Substitutions in a nanobody directed at an archaeal exosome protein

The nanobody covers a surface of the target, an archaeal exosome protein, that is formed by helical segments, the adjoining strands and the loops between them. Acidic side chains are plentiful here and lie beside a patch of hydrophobic ones. Every structure and outcome described is computed, and nothing said about binding rests on a measurement.

Target sequence, possibly a single domain of the protein: MNDKIEITVDAIVHATEDISKIFQAFEILELQEDDFTINETTGHFDNPIVMLNAKIVKKQALNFLKRLIELLPQEQIDELIDEIEERTVDSRFHMRLDKQELVKGNVTISEKDTIKLKIHTPIYNKKDTVKTFTEIFQIAN

Starting nanobody: QLQLVESGGGLVQAGGSMRLSCAASRNGNLERMGWHRQAPGKQRELVAKIFVSYPTYADSVKGRFTISRDNTKNTVYLQMNSLKVEDTAVYYCAARNFQIKESYWGQGTQVTVSS

Here is the predicted structure of the unmutated complex.
């Protein structure tokens, strides 16, 4: 497997959310709380928010992908493969997970209140984009 | 440069109470502060941590220990009640700044619970 894979994980934690439960949820994908950087800021109506960011590489990125693919419903994996071209910008594949479902122990795609994932790998020829990310999403097979 | 300065500790009888304090030498933007302990011959273990305002406890101390923090004093406290001989250990203050991924440790303070 390509060990040049880099994954960026971004999430917003609202003031009413228990950040410890969110970190515990990330352990499902083999991310530890110490893997994140944190930036505190204010959102709408001056509510405090926390922005979480992790950048993972090498063996950890491969382990993350294996867990992600193992835990996503197969129909969602098929959808991601069908959508590679529209989700990929500059060799980075974009997808979003449901944050609250992850807190419950479920890995699923969502468009609201999400964890943002960017999967980067070197692609030297743009025509290889679909093949490359298809292989990534078949890593657990 | 940021230093964690622990106070409290010492000898206490089983069933007794003790309060540990740990102050940061300056405002370090420490999202996580907490306490670990190491008994002789054992690995260092988490006792309690507080992330912003959310505490987490080891199972062995739940209901007996309470962690709290005073952000205006950059200080974290551990109130230890119903102490057992098994709580005898060196207790270490720990803290982390998640903006720069830097962790800080105190020097440790001995807690000895006599039967």
């Amino acid at each position: 497997m390509n060990d040049k894979i880099e994954i960026t994980v971004d999430a917003i934690v609202h003031a009413t959310e228990d950040i410890s439960k969110i970190f515990q949820a990330f352990e499902i994908l083999e991310l530890q709380e110490d893997d994140f950087t944190i930036n505190e800021t204010t959102g709408h109506f001056d509510n405090p928010i926390v922005m979480l960011n992790a950048k993972i590489v090498k063996k950890q990125a491969l382990n993350f992908l294996k867990r992600l693919i193992e835990l996503l419903p197969q129909e969602q994996i098929d959808e991601l493969i069908d959508e590679i071209e529209e989700r990929t910008v500059d060799s980075r594949f974009h997808m979003r997970l449901d944050k609250q479902e992850l807190v419950k122990g479920n890995v699923t795609i969502s468009e609201k209140d999400t964890i943002k994932l960017k999967i980067h790998t070197p692609i030297y020829n743009k025509k290889d984009t679909v093949k490359t990310f298809t292989e990534i999403f078949q890593i657990a097979n | 440069q940021l230093q964690l300065v622990e106070s409290g500790g010492g000898l206490v009888q089983a069933g007794g109470s003790m309060r540990l304090s740990c102050a940061a030498s300056r405002n370090g933007n420490l999202e996580r502060m907490g306490w670990h302990r190491q008994a002789p011959g054992k690995q260092r273990e988490l006792v309690a941590k507080i992330f912003v305002s959310y505490p987490t406890y080891a199972d062995s101390v739940k209901g007996r220990f309470t962690i709290s923090r005073d952000n205006t004093k950059n200080t974290v406290y551990l109130q230890m009640n119903s102490l057992k001989v098994e709580d005898t250990a060196v207790y270490y203050c720990a803290a982390r700044n998640f903006q720069i991924k830097e962790s800080y440790w105190g020097q440790g303070t001995q807690v000895t619970v006599s039967s």

Residues are numbered sequentially along each chain, without an antibody numbering scheme. In the starting model, binder Arg32 in CDR1 forms salt bridges with target Glu33 and Asp34, while CDR2 and CDR3 supply a mixture of polar and nonpolar contacts. Each variant is made from, and compared with, the best design so far, called the reference.

(1) F98R is far inferior to the starting design by the score. In the reference, Phe98 of binder CDR3 rests against target Ile38, whereas the arginine variant cannot be placed reliably on the target. A flexible, charged side chain is probably a poor substitute for a ring that covers an aliphatic residue, and Phe98 is kept.

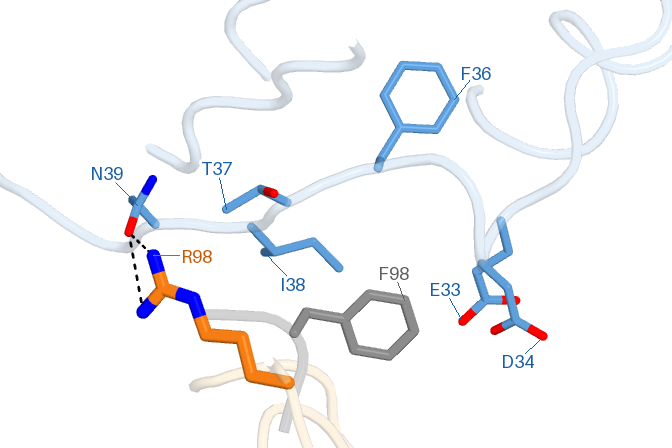
F98R, with the old side chain in gray, the new one in orange and target residues, including Glu33, Asp34 and Ile38, in blue. Only one of the repeated predictions is pictured each time, with dashes for its possible hydrogen bonds; the description keeps to bonds found in a majority of the models.

(2) Q99N has a negative predicted effect. Binder Gln99, also in CDR3, hydrogen bonds to the backbone of target Ile38. Asparagine retains the amide but is one methylene shorter, so lost reach is a possible cause, although the variant's position is too uncertain to confirm it. The reference is unchanged.

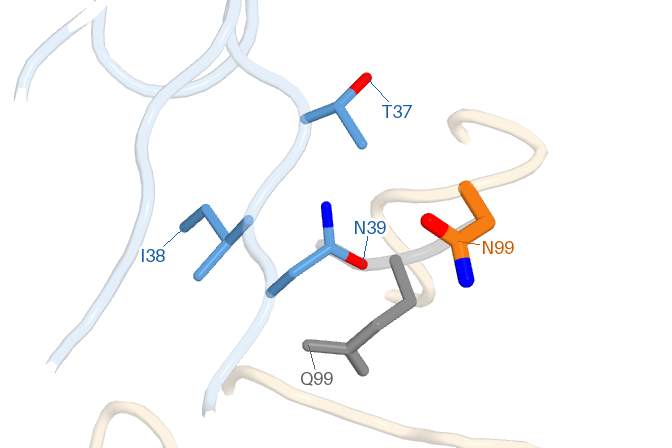
Q99N beside target Thr37, Ile38 and Asn39.

(3) Q99F is inferior by the score. Phenylalanine has no side-chain group able to hydrogen bond to the backbone of target Ile38, and the prediction yields no dependable arrangement of the complex. Together with variant 2, this suggests that both the length and the polarity of glutamine suit this strand, and binder Gln99 stays.

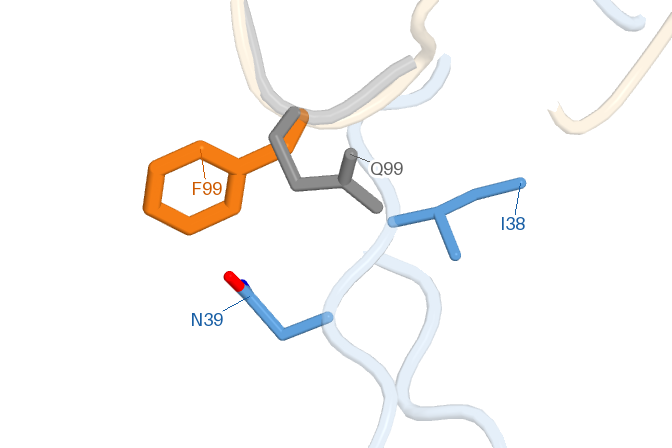
Q99F laid onto the pose of the reference, with target Ile38 and Asn39.

(4) F51I is superior by the score and is carried forward. Phe51 in binder CDR2 contacts target Ile19, Phe23 and Ile38, and isoleucine retains Ile19 and Phe23. Elsewhere, binder Val52 gains contact with target Glu40, and binder Phe98 with target Glu33. Binder Tyr54 loses its hydrogen bond to the target Glu17 backbone and its contact with Asp18, and binder Lys101 no longer lies against target Thr37. The smaller side chain may let the nanobody settle onto the hydrophobic patch in a way that outweighs these losses.

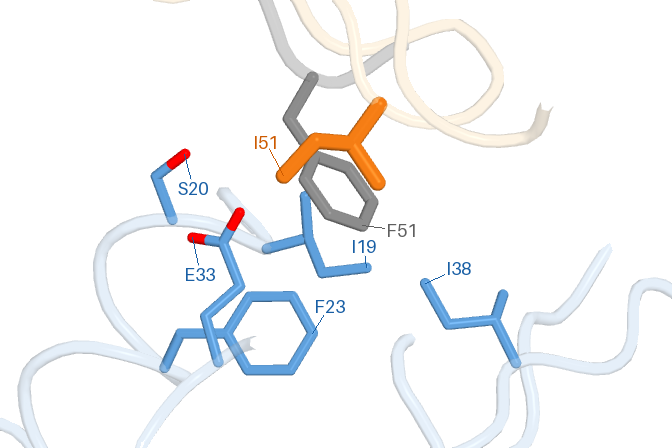
F51I among target Ile19, Phe23, Glu33 and Ile38.

(5) F98Y has a large negative predicted effect. Binder Phe98 now lies against target Glu33 and Ile38, and the addition of a hydroxyl leaves the complex without a trustworthy model. The site may lack room for the extra atom, or may bury it without a suitable partner. The reference keeps phenylalanine.

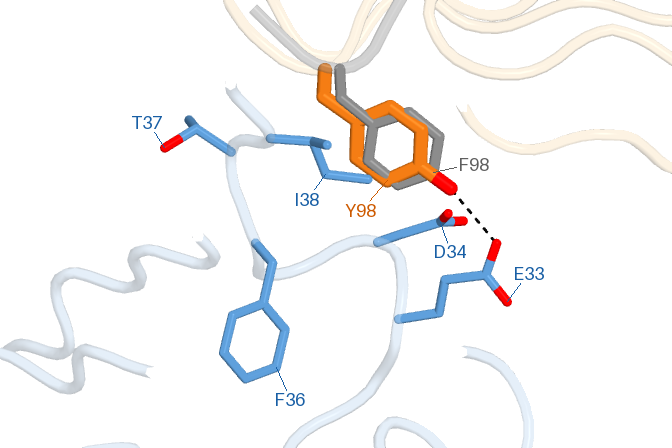
F98Y with target Glu33, Phe36 and Ile38.

(6) K101N is inferior by the score and is not retained. Lys101 of binder CDR3 hydrogen bonds to the backbone of target Asp35, while asparagine only grazes target Phe36. The lost bond is a plausible cause, as is the removal of a positive charge near an acidic stretch.

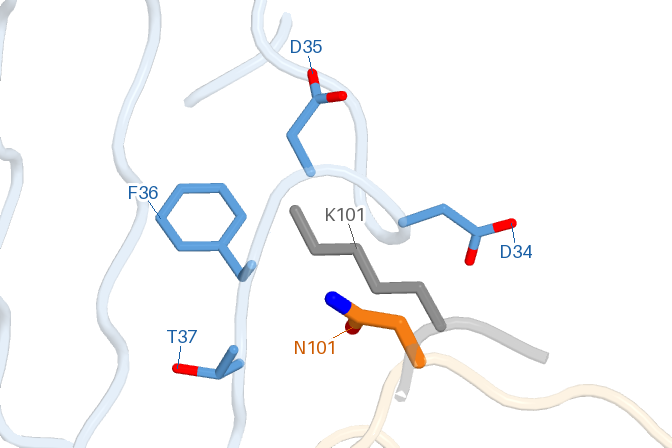
K101N next to target Asp34, Asp35, Phe36 and Thr37.

(7) I51V is about level with the reference by the score. Binder Ile51 sits against target Ile19 and Phe23, whereas valine makes only marginal contact with target Glu33 and Ile38. The contacts do not explain why this loss of packing costs so little. Isoleucine remains in the reference.

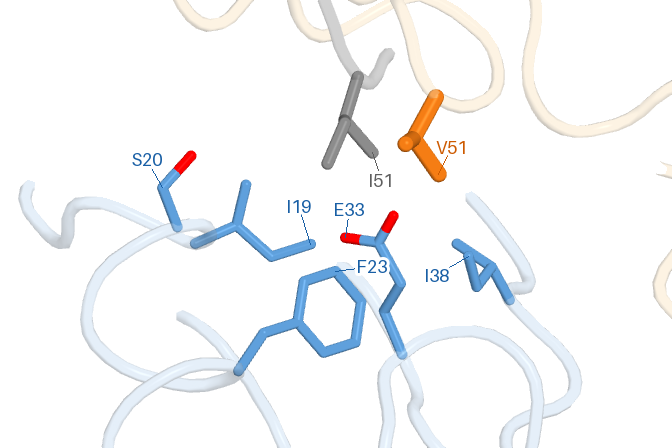
I51V with target Ile19, Phe23, Glu33 and Ile38.

(8) Y54W+T56L has a positive predicted effect, and both CDR2 substitutions enter the reference. Binder Tyr54 contacts target Ile19 alone; tryptophan keeps that contact, extends to target Val13 and Val50, and hydrogen bonds to the Glu17 backbone. At binder position 56, threonine's hydrogen bond to target Ser20 gives way to a glancing contact from leucine. The indole's broad nonpolar face could account for the gain, but the substitutions are made together and neither can be credited alone.

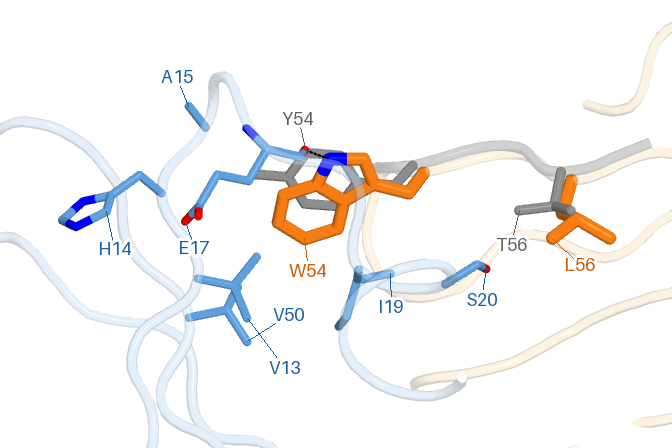
Y54W+T56L with target Val13, Glu17, Ile19, Ser20 and Val50.

(9) I51L+R96K is far inferior by the score. In the reference, binder Ile51 meets target Ile19 and Phe23, and Arg96 of binder CDR3 engages target Asp34 through packing, a salt bridge and a hydrogen bond to its backbone. The variant has no well-defined placement, so this comparison cannot divide the loss between the substitutions. Neither is kept.

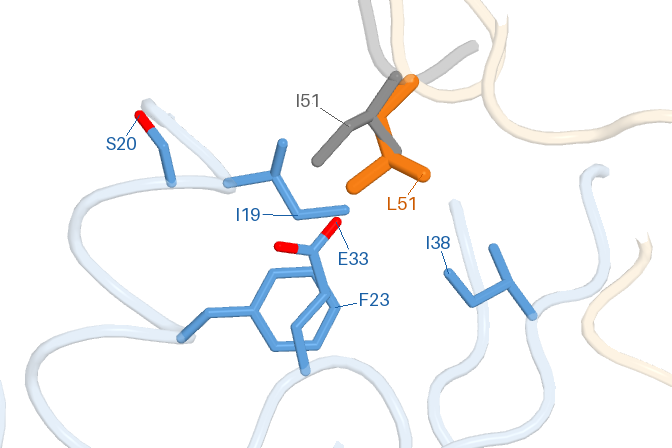
The I51L substitution with target Ile19, Phe23, Glu33 and Ile38.

(10) R96K alone has a negative predicted effect. Lysine preserves the packing and salt bridge with target Asp34 but loses the hydrogen bond to its backbone, and binder Lys101 forms such a bond instead. Positive charge thus appears to be only part of arginine's contribution, since its guanidinium group can donate hydrogen bonds in several directions at once. Binder Arg96 is retained.

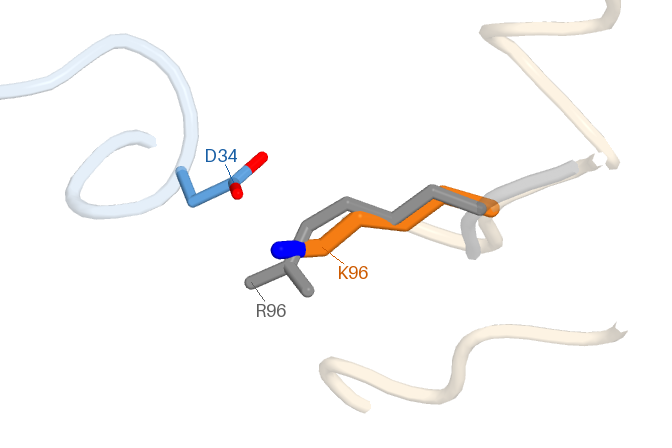
R96K facing target Asp34.

(11) K49S is far inferior to the reference by the score. Lys49 in binder CDR2 forms a salt bridge with target Glu33, and with serine the model no longer settles on a credible complex. A short, neutral side chain cannot reproduce that ion pair, which probably explains the loss, and the lysine stays.

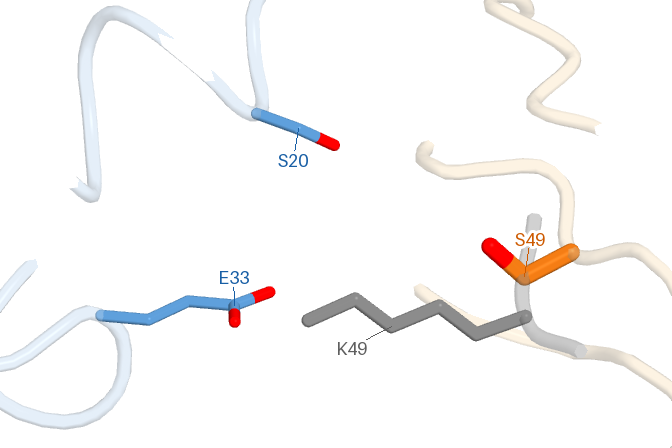
K49S with target Ser20 and Glu33.

(12) I51L alone has a large negative predicted effect and is set aside. Leucine still contacts target Ile19 and Phe23 and adds Glu33, while binder Trp54 exchanges target Val13 and Val50 for Thr16 and Asp18. These changes do not readily explain so large a loss. Because isoleucine and valine fare similarly, and both phenylalanine and leucine fall behind isoleucine, the position may favor branching at the beta carbon. This substitution could account for much of the result of variant 9.

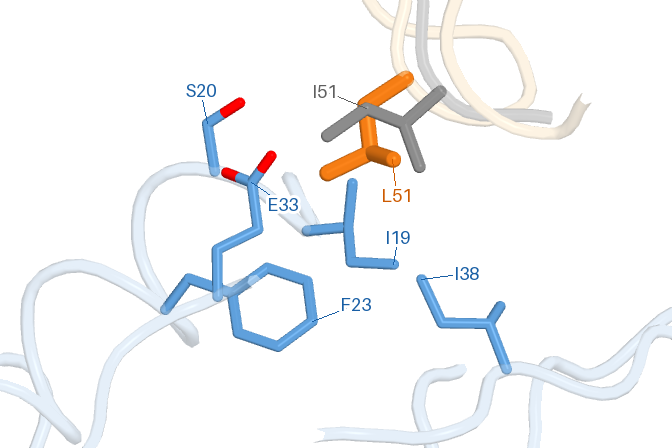
I51L among target Ile19, Ser20, Phe23 and Glu33.

(13) R96Q is far inferior by the score. Glutamine can donate hydrogen bonds but cannot replace arginine's salt bridge to target Asp34, and the variant's docking is too doubtful to interpret. The order of arginine, then lysine, then glutamine suggests that charge matters greatly here and that the guanidinium group adds to it. The reference stands.

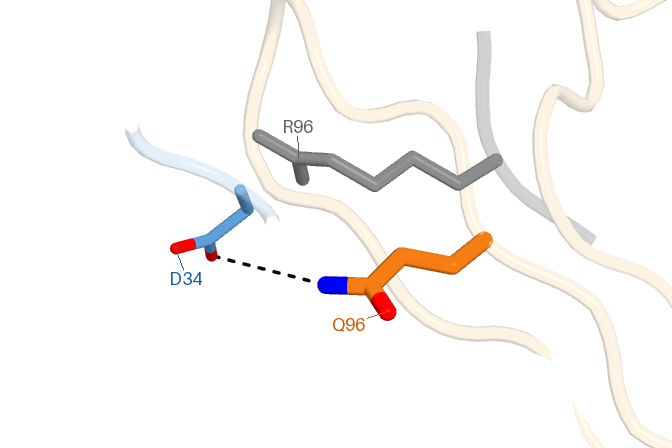
R96Q facing target Asp34.

(14) W54I+L56K has a strongly negative predicted effect, and neither substitution is adopted. Isoleucine at binder position 54 holds on to target Ile19 but gives up Val13, Val50 and the hydrogen bond to the Glu17 backbone. Binder Lys56 makes fuller contact with target Ser20 than leucine does. Removal of the indole is a likely cause, although a cost from the lysine cannot be excluded.

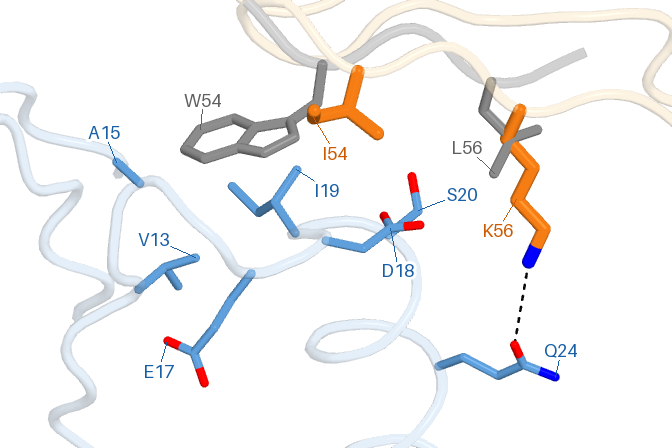
W54I+L56K with target Val13, Glu17, Ile19 and Ser20.

(15) L56D is inferior by the score. Aspartate lies against target Ser20, which leucine only brushes, so the extent of contact does not explain the result. An added negative charge may be unfavorable near such an acidic surface. Binder Leu56 is kept.

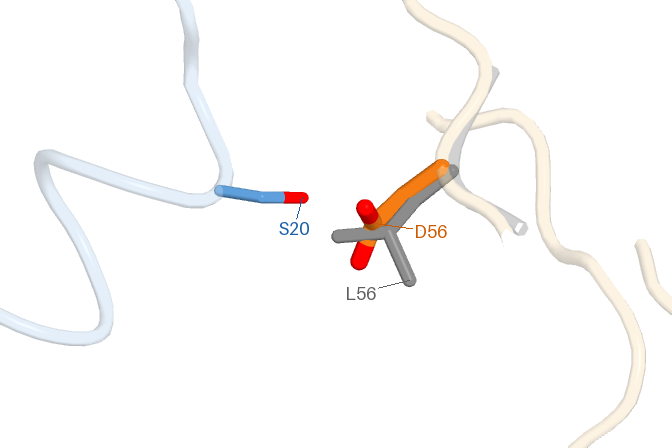
L56D beside target Ser20.

(16) F98Y, now made in the reference carrying Y54W+T56L, again has a large negative predicted effect. Binder Phe98 contacts target Glu33 and Ile38 as before, and the tyrosine variant once more lacks a reliable placement. The intervening CDR2 substitutions apparently do nothing to accommodate the hydroxyl, and phenylalanine remains.

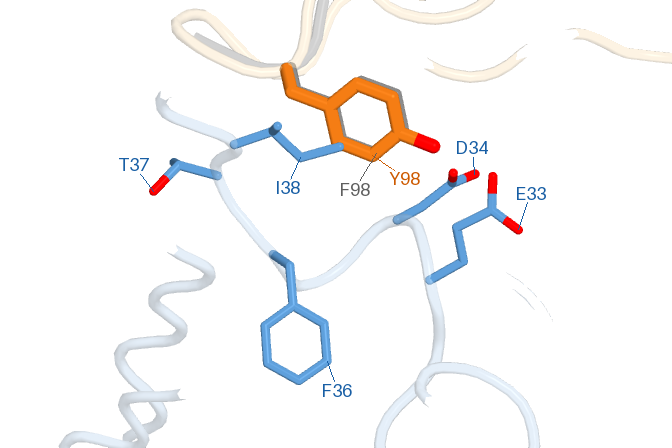
F98Y with target Glu33, Asp34, Phe36 and Ile38.

(17) V52L is superior by the score and becomes the reference. Val52 in binder CDR2 contacts target Glu40, and the longer leucine also reaches target Val50. Binder Arg32 gains packing against target Glu33, while binder Trp54 trades target Val13 and Val50 for Thr16 and Asp18. The extra nonpolar reach plausibly lets leucine cover Val50 while the indole lies along the target loop. The same tryptophan exchange occurs in variant 12, so it does not decide the outcome by itself.

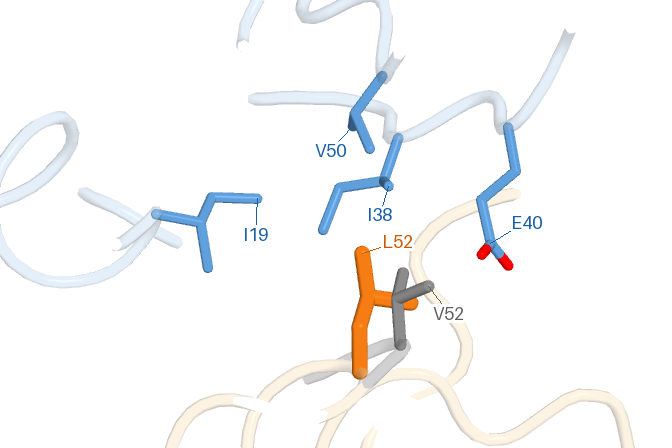
V52L with target Ile19, Ile38, Glu40 and Val50.

The best design overall is variant 17, which carries F51I+V52L+Y54W+T56L, all in CDR2. It is far superior to the starting nanobody by the score, and its interface is predicted with confidence.

Final sequence: QLQLVESGGGLVQAGGSMRLSCAASRNGNLERMGWHRQAPGKQRELVAKIILSWPLYADSVKGRFTISRDNTKNTVYLQMNSLKVEDTAVYYCAARNFQIKESYWGQGTQVTVSS

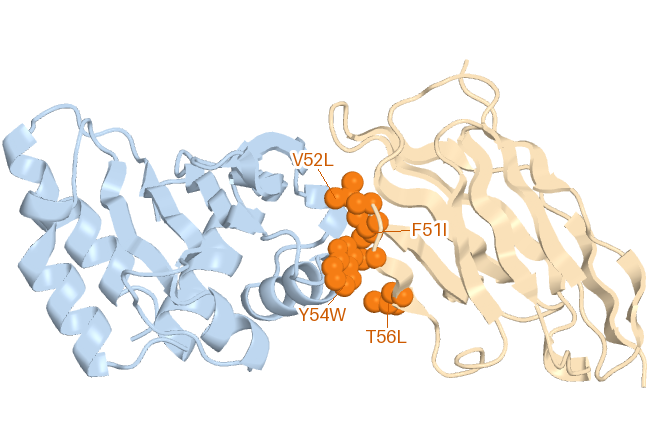
The whole final complex, with the target in pale blue, the binder in pale orange and the side chains that differ from the start as orange spheres.

Against this target, the predictions favor positive charge opposite the acidic Glu33 and Asp34. Binder Lys49 and Arg96 provide it, along with Arg32, which is not varied, and arginine is preferred to lysine at position 96. Nearby, they favor phenylalanine at binder position 98, against target Glu33 and Ile38. The long polar binder residues Gln99 and Lys101 complete this side with hydrogen bonds to the backbone of target Ile38 and Asp35, respectively, and Gln99 also bonds to target Asn39.

On the hydrophobic side, the predictions favor a beta-branched residue at binder position 51, isoleucine or about equally valine, near target Ile19 and Phe23. Leucine is preferred at binder position 52, where it reaches target Glu40 and Val50. Binder Trp54, along target Thr16 to Ile19, is favored in combination with Leu56 beside target Ser20. The changes to avoid most are loss of the positive charge at binder position 49 or 96, tyrosine or arginine at 98, leucine at 51, and the pair W54I+L56K. Smaller but clear predicted costs attend asparagine at 99 or 101, phenylalanine at 51 or 99, and aspartate at 56.